The target is a bacterial DUF669 domain-containing protein.

Target sequence: MKGIVNMANVQEQGSYVLPPEGVYEVEIVEVVDKTSFNGDPLISIKLMITEGEYQNKAWIWDNILIPSSNSSAAKILGRTKHFLHCIGEPYEGQEVEWDSNNWIYKPCRIRIAHEAPNEYHKRAKVVISEYILNEEQQSPEEGPF

Starting minibinder: SEEFNSPKDKELERLIKEFFKEMKHTLKIDSDLEDVVEMFSIFLKKKGISSSKFSLNKVQKMIQFLGREAYERKQRRKANGEDDDDSFLGDQ

Backbone model:
């Protein structure tokens, strides 16, 4: 069998690429509803690097926790609040409405680090050490309440 | 809440607690339950124990129960100023 196929705008399938530790511009490309270790809502997100040498060649995964417990969740909600702020979603107030489907295609800036391989993951694992606000998204000094 | 009273349930409980002790600094509150269950399967394999010995549903429920219990214990200790360890689970 013979044929002709258009490859002009087709990205070649690549092997896994480990981006170096550092700061990257990324975009959320996938969200999946999951459950955390202790039973709280967990949104697994997949981010793609959108600029530089690793553009469209590397994906990073992260978990965004929505604690439902009244126990000491303030530090964890602080991370989630910062994430929402960095992607331009509602993040302040007593009743923050969220919908993880709105997160798809939101850009943000992240810092990544590597975790060494072990018995439970055989390759170095990329983790997000920080979501970074751009200079134009500085937090207001005070909220309306 | 469901009690884990059988000899097999007590064996599973002991194994999960040993696993938590080994993973004290790796497990996080935002760890995905399915990933933790997979890591526990690797732990069992390392000990020469078939993962089919325990039902998946029982393993998930007990990991979630014990994980929540350990996390809440650590948070009470931190609130009382008794624990400054960064680990999610603290000492078991």
């Amino acid at each position: 069998m013979k044929g002709i196929v258009n490859m002009a705008n087709v990205q070649e399938q690549g092997s896994y690429v480990l981006p170096p530790e550092g700061v990257y511009e990324v975009e959320i490309v996938e969200v999946v509803d999951k459950t955390s270790f202790n039973g709280d809502p967990l949104i697994s997100i997949k981010l793609m690097i959108t600029e530089g040498e690793y553009q469209n060649k590397a994906w990073i995964w992260d978990n965004i926790l929505i604690p439902s417990s009244n126990s000491s969740a303030a530090k964890i909600l602080g991370r989630t609040k910062h994430f929402l702020h960095c992607i331009g979603e509602p993040y302040e107030g007593q009743e923050v409405e969220w919908d993880s489907n709105n997160w798809i295609y939101k850009p943000c800036r992240i810092r990544i680090a590597h975790e060494a391989p072990n018995e439970y993951h055989k390759r170095a694992k990329v983790v997000i050490s920080e979501y970074i606000l751009n200079e134009e998204q500085q937090s207001p000094e005070e909220g309306p309440f | 809440s469901e009690e884990f009273n059988s000899p097999k349930d007590k064996e599973l409980e002991r194994l999960i607690k040993e696993f938590f002790k080994e993973m004290k600094h790796t497990l996080k509150i935002d760890s995905d339950l399915e990933d933790v269950v997979e890591m526990f399967s690797i732990f069992l394999k390392k000990k020469g124990i078939s993962s089919s010995k325990f039902s998946l549903n029982k393993v998930q429920k007990m990991i979630q129960f014990l994980g929540r219990e350990a996390y809440e214990r650590k948070q009470r200790r931190k609130a009382n100023g008794e624990d400054d360890d960064d680990s999610f689970l603290g000492d078991q």

The structures and binding effects described here come from prediction, not experiment, so treat them as presumably reasonable guesses.

## Mutant 1: K28L

Binder Lys28 sits in the loop after helix 1 and forms a salt bridge with target Glu115. With leucine there, predicted affinity decreases sharply, and the starting design remains the incumbent, the best so far.

The mutant has no reliable bound arrangement to inspect. Losing the charge pair may contribute, as may putting a greasy side chain in a polar setting.

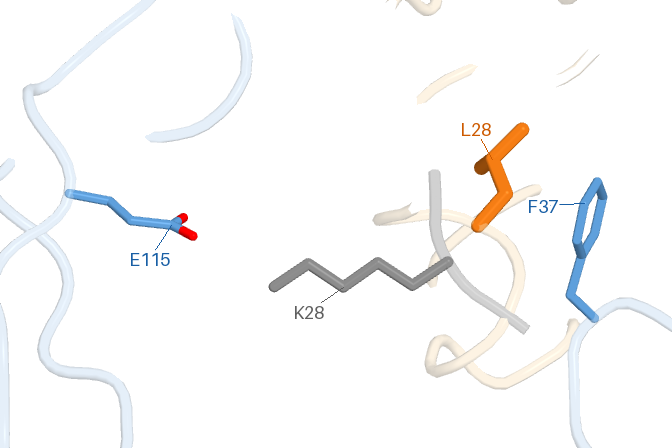
K28L, laid onto the incumbent's pose near target Phe37 and Glu115, with the old side chain gray, the new one orange and target residues blue. Throughout, dashed lines are the polar contacts of just the one model drawn; the text goes by what most predictions agree on, which may be fewer bonds.

## Mutant 2: E22I

In binder helix 1, Glu22 hydrogen-bonds to target Tyr120 but also lies near the like charge of target Glu119. The mutant comes out behind in the prediction.

Ile22 makes no consistent contact with the target. The lost hydrogen bond apparently outweighs any relief from repulsion.

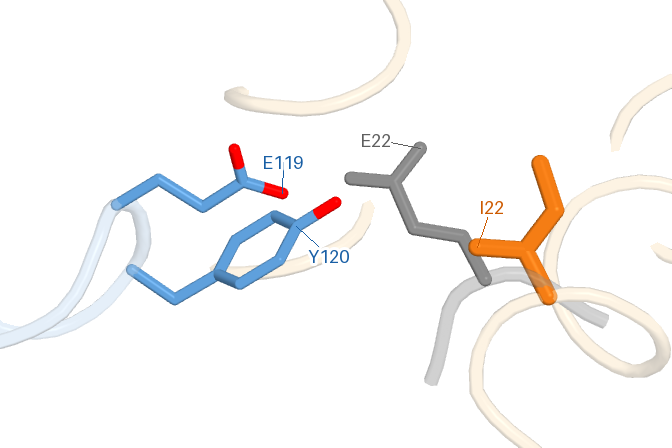
E22I beside target Glu119 and Tyr120.

## Mutant 3: L33S

Leu33, in binder helix 2, makes a backbone-to-backbone hydrogen bond with target Thr35. Serine is predicted to be neutral, and the incumbent stays.

Ser33 keeps the bond, which needs no particular side chain and probably explains the tolerance. Elsewhere, binder Leu27 leaves target Phe37 and binder Asp30 nears the like charge of target Asp62, at no evident net cost.

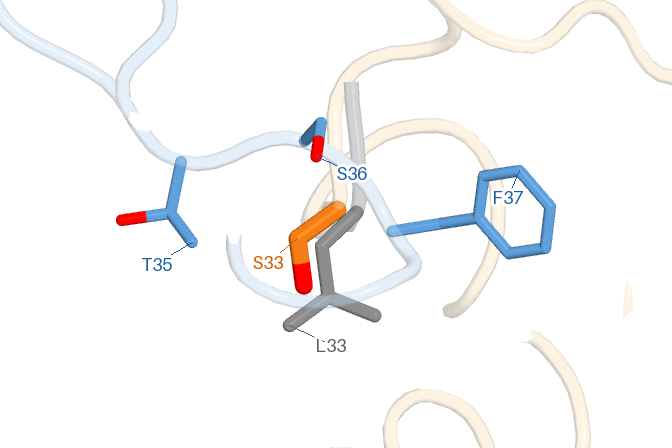
L33S with target Thr35, Ser36 and Phe37.

## Mutant 4: M39G/R68A

Binder Met39, in helix 2, rests against target Tyr120, while Arg68, in helix 3, lies against target Asn38. Predicted binding is weaker for the double mutant.

Gly39 has no stable contact, Ala68 only grazes Asn38, and binder Glu22 loses its bond to Tyr120. Both mutations remove interface surface, and glycine can also loosen a helix, so either could be responsible.

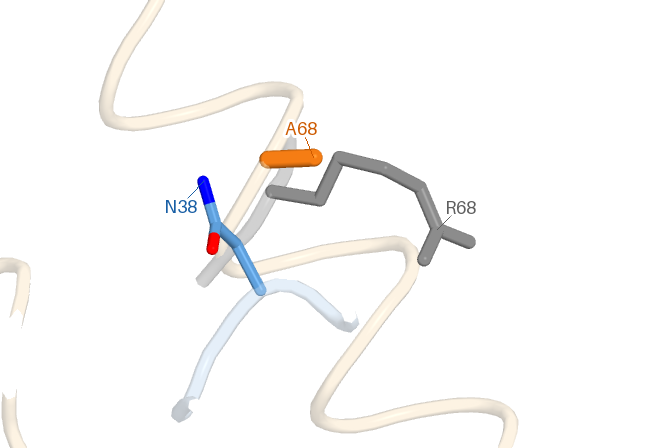
R68A next to target Asn38.

## Mutant 5: M39L/Y71A

Binder Met39, the neighbor of target Tyr120, now changes along with helix 3's Tyr71, which only brushes target Asn38, Ser71 and Ser72. Predicted affinity decreases.

Leu39 still meets Tyr120, and Ala71 brushes only Asn38. Binder Leu27 and Gln64 lose their contacts with target Phe37 and Gly39, respectively. The changed shapes may shift how the binder sits, though we cannot tell which matters more.

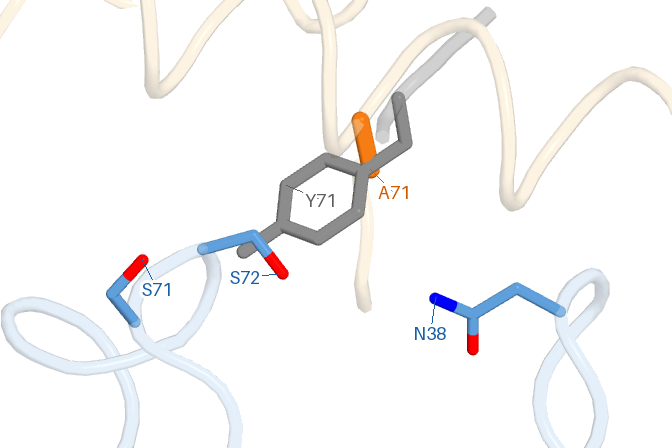
Y71A with target Asn38, Ser71 and Ser72.

## Mutant 6: Q64M/G67A

Both positions lie in binder helix 3, where Gln64 contacts target Gly39 and Gly67 scarcely reaches target Phe37. This pair comes out ahead in the prediction and becomes the incumbent.

Met64 keeps the Gly39 contact, and Ala67 fits against target Phe37 and Asn38. Binder Ser31 and Leu33 now also press on Phe37. Alanine's methyl group plausibly fills a gap and steadies the helix, while methionine offers a less polar surface, but their contributions cannot be separated.

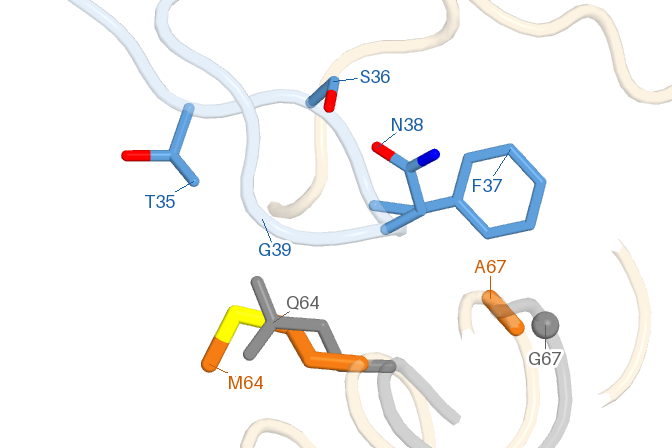
Q64M/G67A along target Thr35, Ser36, Phe37, Asn38 and Gly39.

## Mutant 7: S31I

Ser31, in the binder loop before helix 2, lies against target Phe37 and shares a backbone hydrogen bond with it. Isoleucine is predicted to be strongly deleterious.

Ile31 preserves both interactions, and binder Asp86 gains contact with target Lys75. However, binder Glu22, Lys28 and Leu89 lose their respective interactions with target Tyr120, Glu115 and Phe37. Perhaps this loop, as currently built, cannot take a branched side chain without disturbing its surroundings.

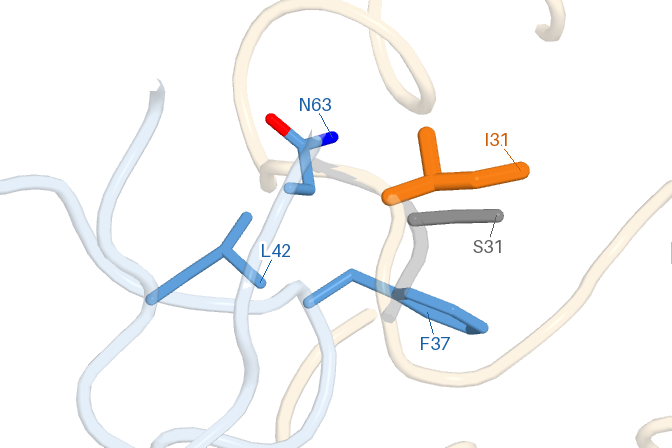
S31I among target Phe37, Leu42 and Asn63.

## Mutant 8: L27E/F88L

Binder Leu27, in the loop after helix 1, touches target Phe37, and Phe88, in the binder's tail, covers target Phe37 and Asn38. The mutant falls far behind in the prediction.

No dependable pose emerges. A charge beside the aromatic ring and a smaller side chain over it could each spoil the nonpolar enclosure.

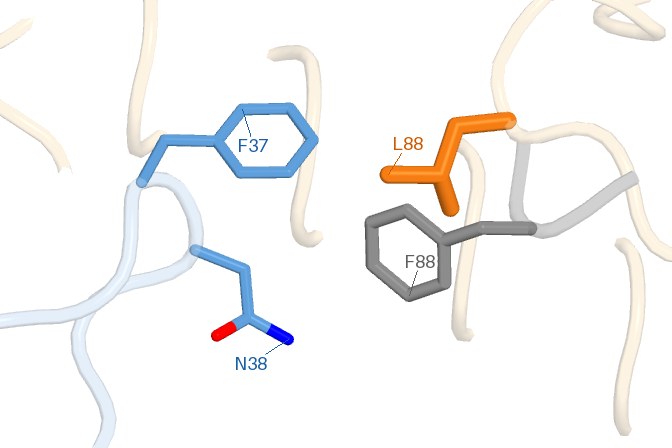
F88L, laid onto the incumbent's pose, by target Phe37 and Asn38.

## Mutant 9: L27W

Here binder Leu27, in contact with target Phe37, changes alone to a larger hydrophobic residue. Predicted binding is much weaker.

Trp27 still touches Phe37, so the contacts do not explain the drop. Its bulky ring may fit the binder's own loop poorly.

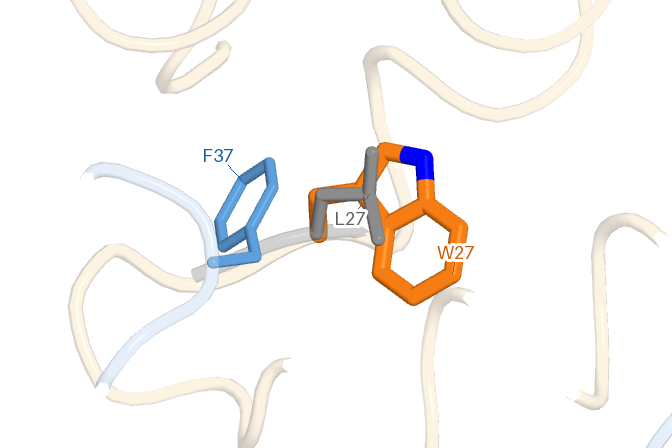
L27W against target Phe37.

## Mutant 10: K28D/R68M

Binder Lys28 pairs with target Glu115. In this incumbent, binder Arg68 forms a salt bridge with target Asp40 and hydrogen-bonds to the backbone of target Asn38. Predicted affinity decreases steeply.

Asp28 only skims target Phe37, and Met68 leans on Asn38 without arginine's polar bonds. Binder Ile29 gains contact with Asn38 as Ala67 loses it. Removing positive charges that face acidic target residues is a likely cause.

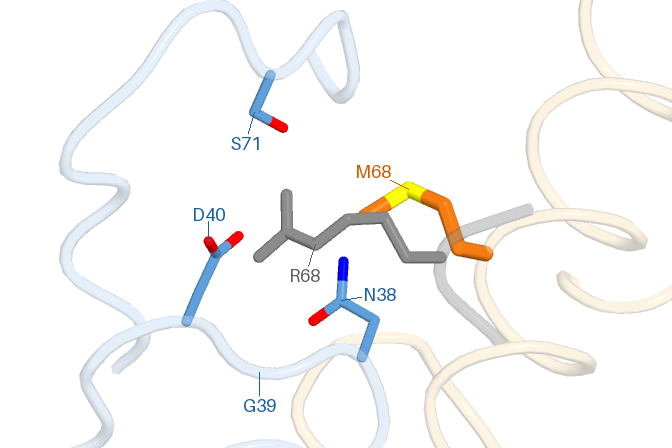
R68M with target Asn38, Gly39, Asp40 and Ser71.

## Mutant 11: L33F/A67E

Binder Leu33 and Ala67 both touch target Phe37. Leu33 also bonds to the backbone of target Thr35, and Ala67 contacts target Asn38. The combination is predicted to be highly deleterious, leaving the incumbent in place.

The binder finds no convincing placement. Phenylalanine may crowd the site, or glutamate may bury a charge where a methyl group fitted.

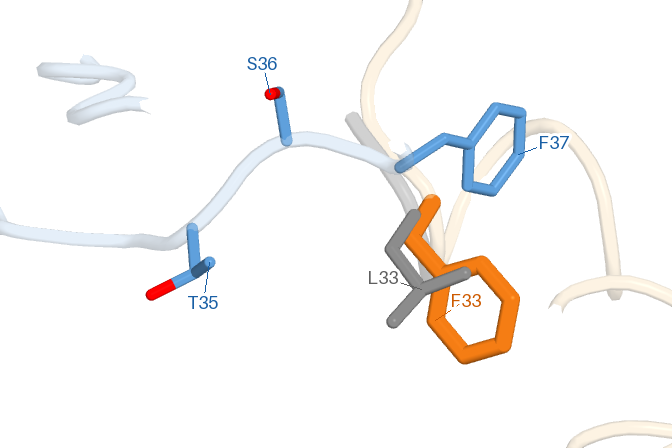
L33F near target Thr35, Ser36 and Phe37.

## Mutant 12: K28Y/I63L

Binder Lys28 supplies the salt bridge to target Glu115, and Ile63, in helix 3, sits against target Phe37. Predicted binding is far weaker.

The pose is too uncertain to read. Replacing Lys28 alone was already costly, so this result says little about leucine at position 63.

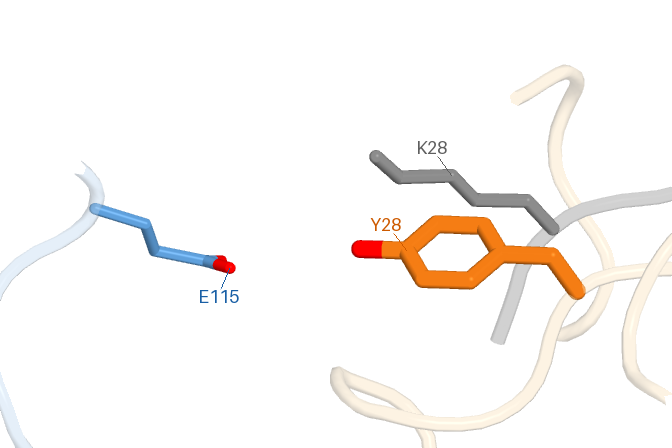
K28Y near target Glu115.

## Mutant 13: D32S/A67I

Asp32, just before binder helix 2, forms a salt bridge with target Lys34, while binder Ala67 nestles against target Phe37 and Asn38. The prediction puts this mutant behind.

Ser32 lightly touches target Lys34 through Phe37 and Leu42. Ile67 keeps Phe37 but not Asn38, and binder Phe20 and Ile63 come away from Phe37. Binder Ile29 trades target Leu65 for Ala73, and Lys28 approaches the like charge of target Lys125. Isoleucine may be wedging the pocket open, although serine's share is unknown.

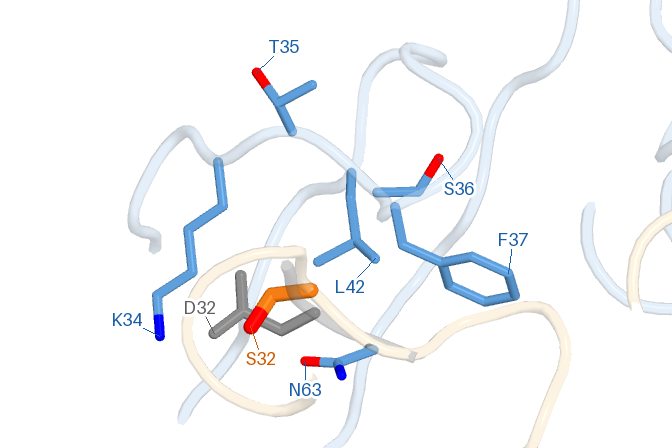
D32S with target Lys34, Thr35, Ser36, Phe37, Leu42 and Asn63.

## Mutant 14: F20W/L33A

Phe20, in binder helix 1, touches target Phe37, as does binder Leu33, which also bonds to the backbone of target Thr35. Predicted affinity decreases.

Trp20 has no lasting target contact. Ala33 retains both of leucine's interactions, and binder Met64 gains Phe37. Since serine was tolerated at position 33 in the starting design, tryptophan is the likelier culprit, though it is not tested alone.

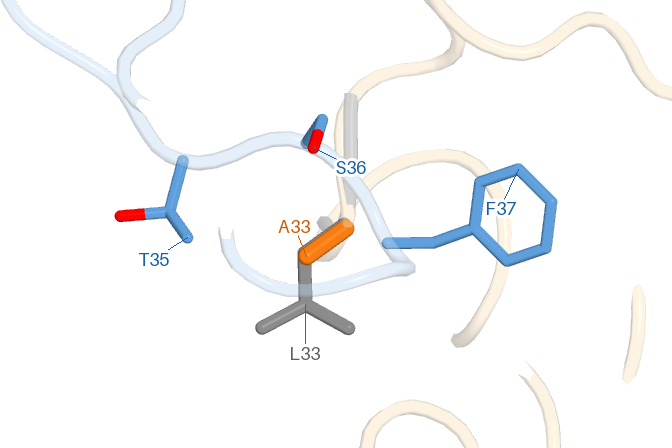
L33A beside target Thr35, Ser36 and Phe37.

## Mutant 15: D32A

Binder Asp32, the salt-bridge partner of target Lys34, now changes by itself. Alanine is predicted to be beneficial, and this mutant takes over as incumbent.

Ala32 makes only glancing contacts with target Lys34 through Phe37, Leu42 and Asn63. Meanwhile, binder Glu34 moves against Lys34 and takes up the salt bridge. The binder thus seems to keep its charge pair while removing a carboxylate from a close-fitting spot.

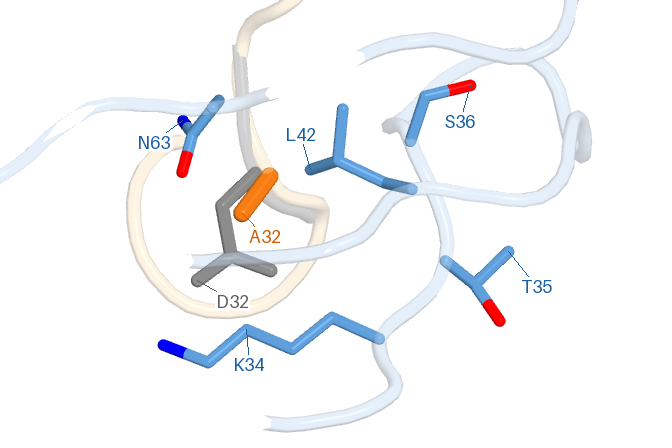
D32A with target Lys34, Thr35, Ser36, Leu42 and Asn63.

## Mutant 16: E34F/I42Y

In binder helix 2, Glu34 now pairs with target Lys34, and Ile42 rests on target Tyr120. The mutant comes out well behind in the prediction.

Phe34 makes no persistent contact. Tyr42 reaches target Glu119 as well as Tyr120, and binder Tyr71 bonds to the backbone of target Ser71. These gains apparently cannot offset the lost salt bridge, and tyrosine's bulk may carry its own cost.

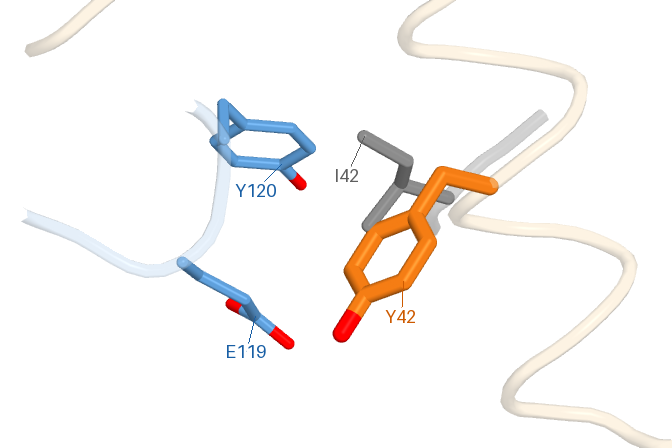
I42Y against target Glu119 and Tyr120.

## Mutant 17: E34Q/I42V

The same binder residues, Glu34 facing target Lys34 and Ile42 facing target Tyr120, receive more conservative replacements. Predicted binding is weaker than the incumbent's.

Val42 still meets Tyr120, but Gln34 fails to hold Lys34. Glutamine has nearly glutamate's shape, which suggests that the charge matters, though the shorter valine could also contribute.

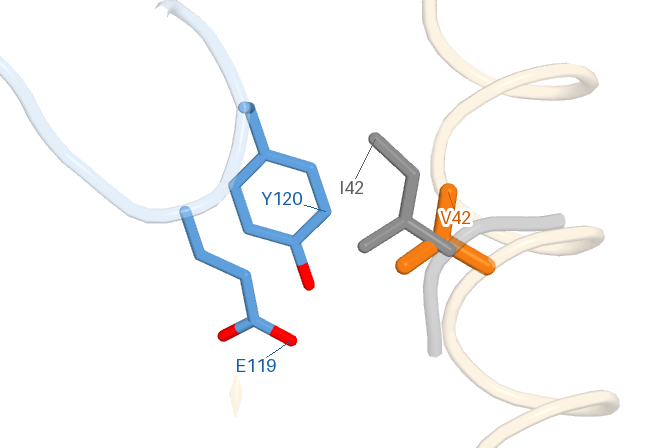
I42V beside target Glu119 and Tyr120.

## Mutant 18: I29P/S31I

In the binder loop, Ile29 contacts target Leu65 and Ile76, while Ser31 touches target Phe37 and bonds to its backbone. Predicted affinity increases, making this the new incumbent.

Pro29 keeps only Ile76, and Ile31 keeps both Phe37 interactions. Binder Gln75 gains a hydrogen bond to target Ser72, and binder Glu22 moves away from target Glu119. Binder Phe20 leaves Phe37, and the salt bridge from Lys28 to target Glu115 disappears.

Recall that S31I alone was strongly deleterious in the prediction. Proline may shape the loop to accommodate isoleucine, but Ala32 is also new since then and could play a part.

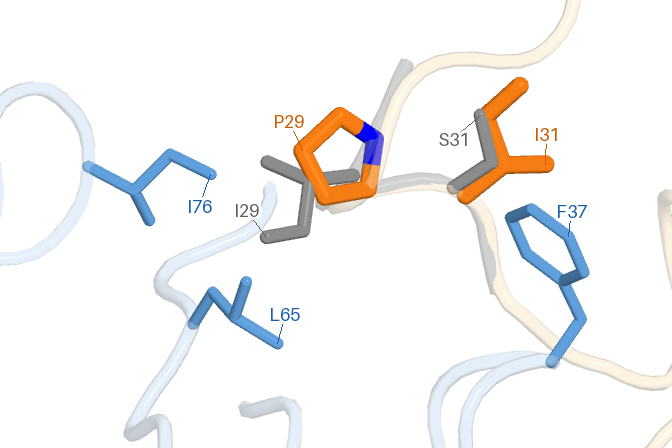
I29P/S31I with target Phe37, Leu65 and Ile76.

## Mutant 19: K28I/K46H

Binder Lys28 now merely brushes target Phe37, whereas Lys46, in helix 2, forms a salt bridge with target Glu119. The pair is predicted to be deleterious and is not kept.

Ile28 likewise only brushes Phe37, and His46 hardly reaches Glu119. Binder Tyr71 exchanges a hydrogen bond to target Ser72 for contact with target Ser71. The shorter, mostly neutral histidine is a plausible cause, but a cost from replacing Lys28 cannot be excluded.

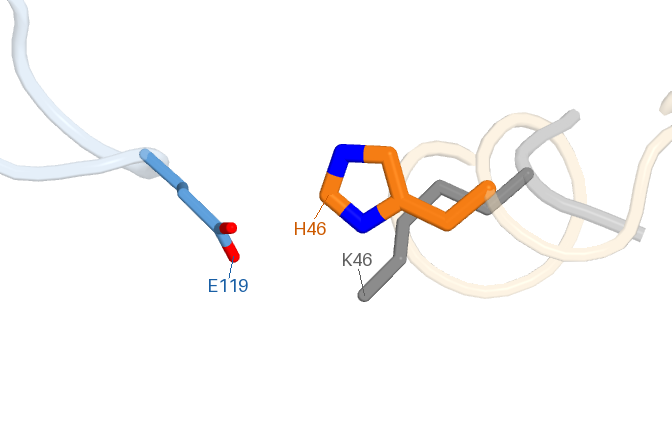
K46H near target Glu119.

## The best design and what the target favors

Mutant 18 is the best overall, carrying I29P/S31I/D32A/Q64M/G67A. Its predicted binding is much stronger than the starting design's, and its interface is modelled with confidence.

Final sequence: SEEFNSPKDKELERLIKEFFKEMKHTLKPDIALEDVVEMFSIFLKKKGISSSKFSLNKVQKMIMFLAREAYERKQRRKANGEDDDDSFLGDQ

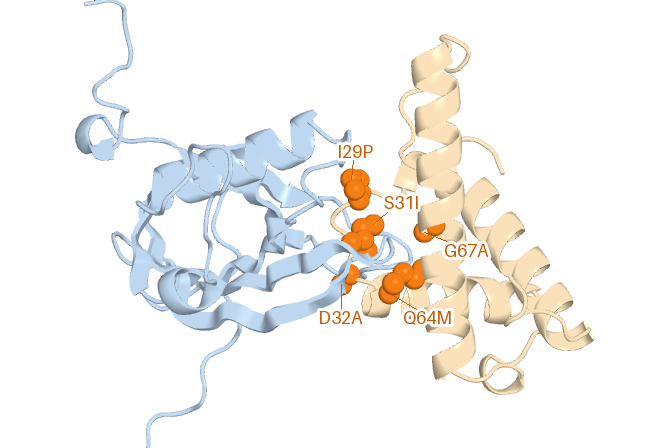
The final complex, with the target pale blue, the binder pale orange and side chains that differ from the start as orange spheres.

Above all, the predictions favor a snug nonpolar pocket around target Phe37, built from binder Ile31, Leu33, Val36, Ile63, Ala67, Phe88 and Leu89. Position 67 seems best kept small, and Ile31 is favored only in the loop containing Pro29 and Ala32. Backbone hydrogen bonds from binder positions 30, 31 and 33 to target Asn63, Phe37 and Thr35, respectively, anchor this region.

A second hydrophobic patch, binder Met23, Met39 and Ile42, surrounds target Tyr120. Nearer the Phe37 pocket, binder Pro29 meets target Ile76 and Met64 covers target Gly39.

Around these patches, the predictions favor complementary charges: binder Glu34 for target Lys34, Lys46 for target Glu119, and Arg68 for target Asp40. Binder Tyr71 and Gln75 offer hydrogen bonds to target Ser72. Glu22 and Lys28 are also worth keeping, since every mutant replacing either comes out behind in the prediction.

The predictions argue against charges or oversized side chains in the Phe37 pocket, against stripping the Tyr120 patch, and against removing a salt bridge when nothing compensates for it. Because many of these lessons rest on paired mutations, they apply more securely to regions than to individual residues.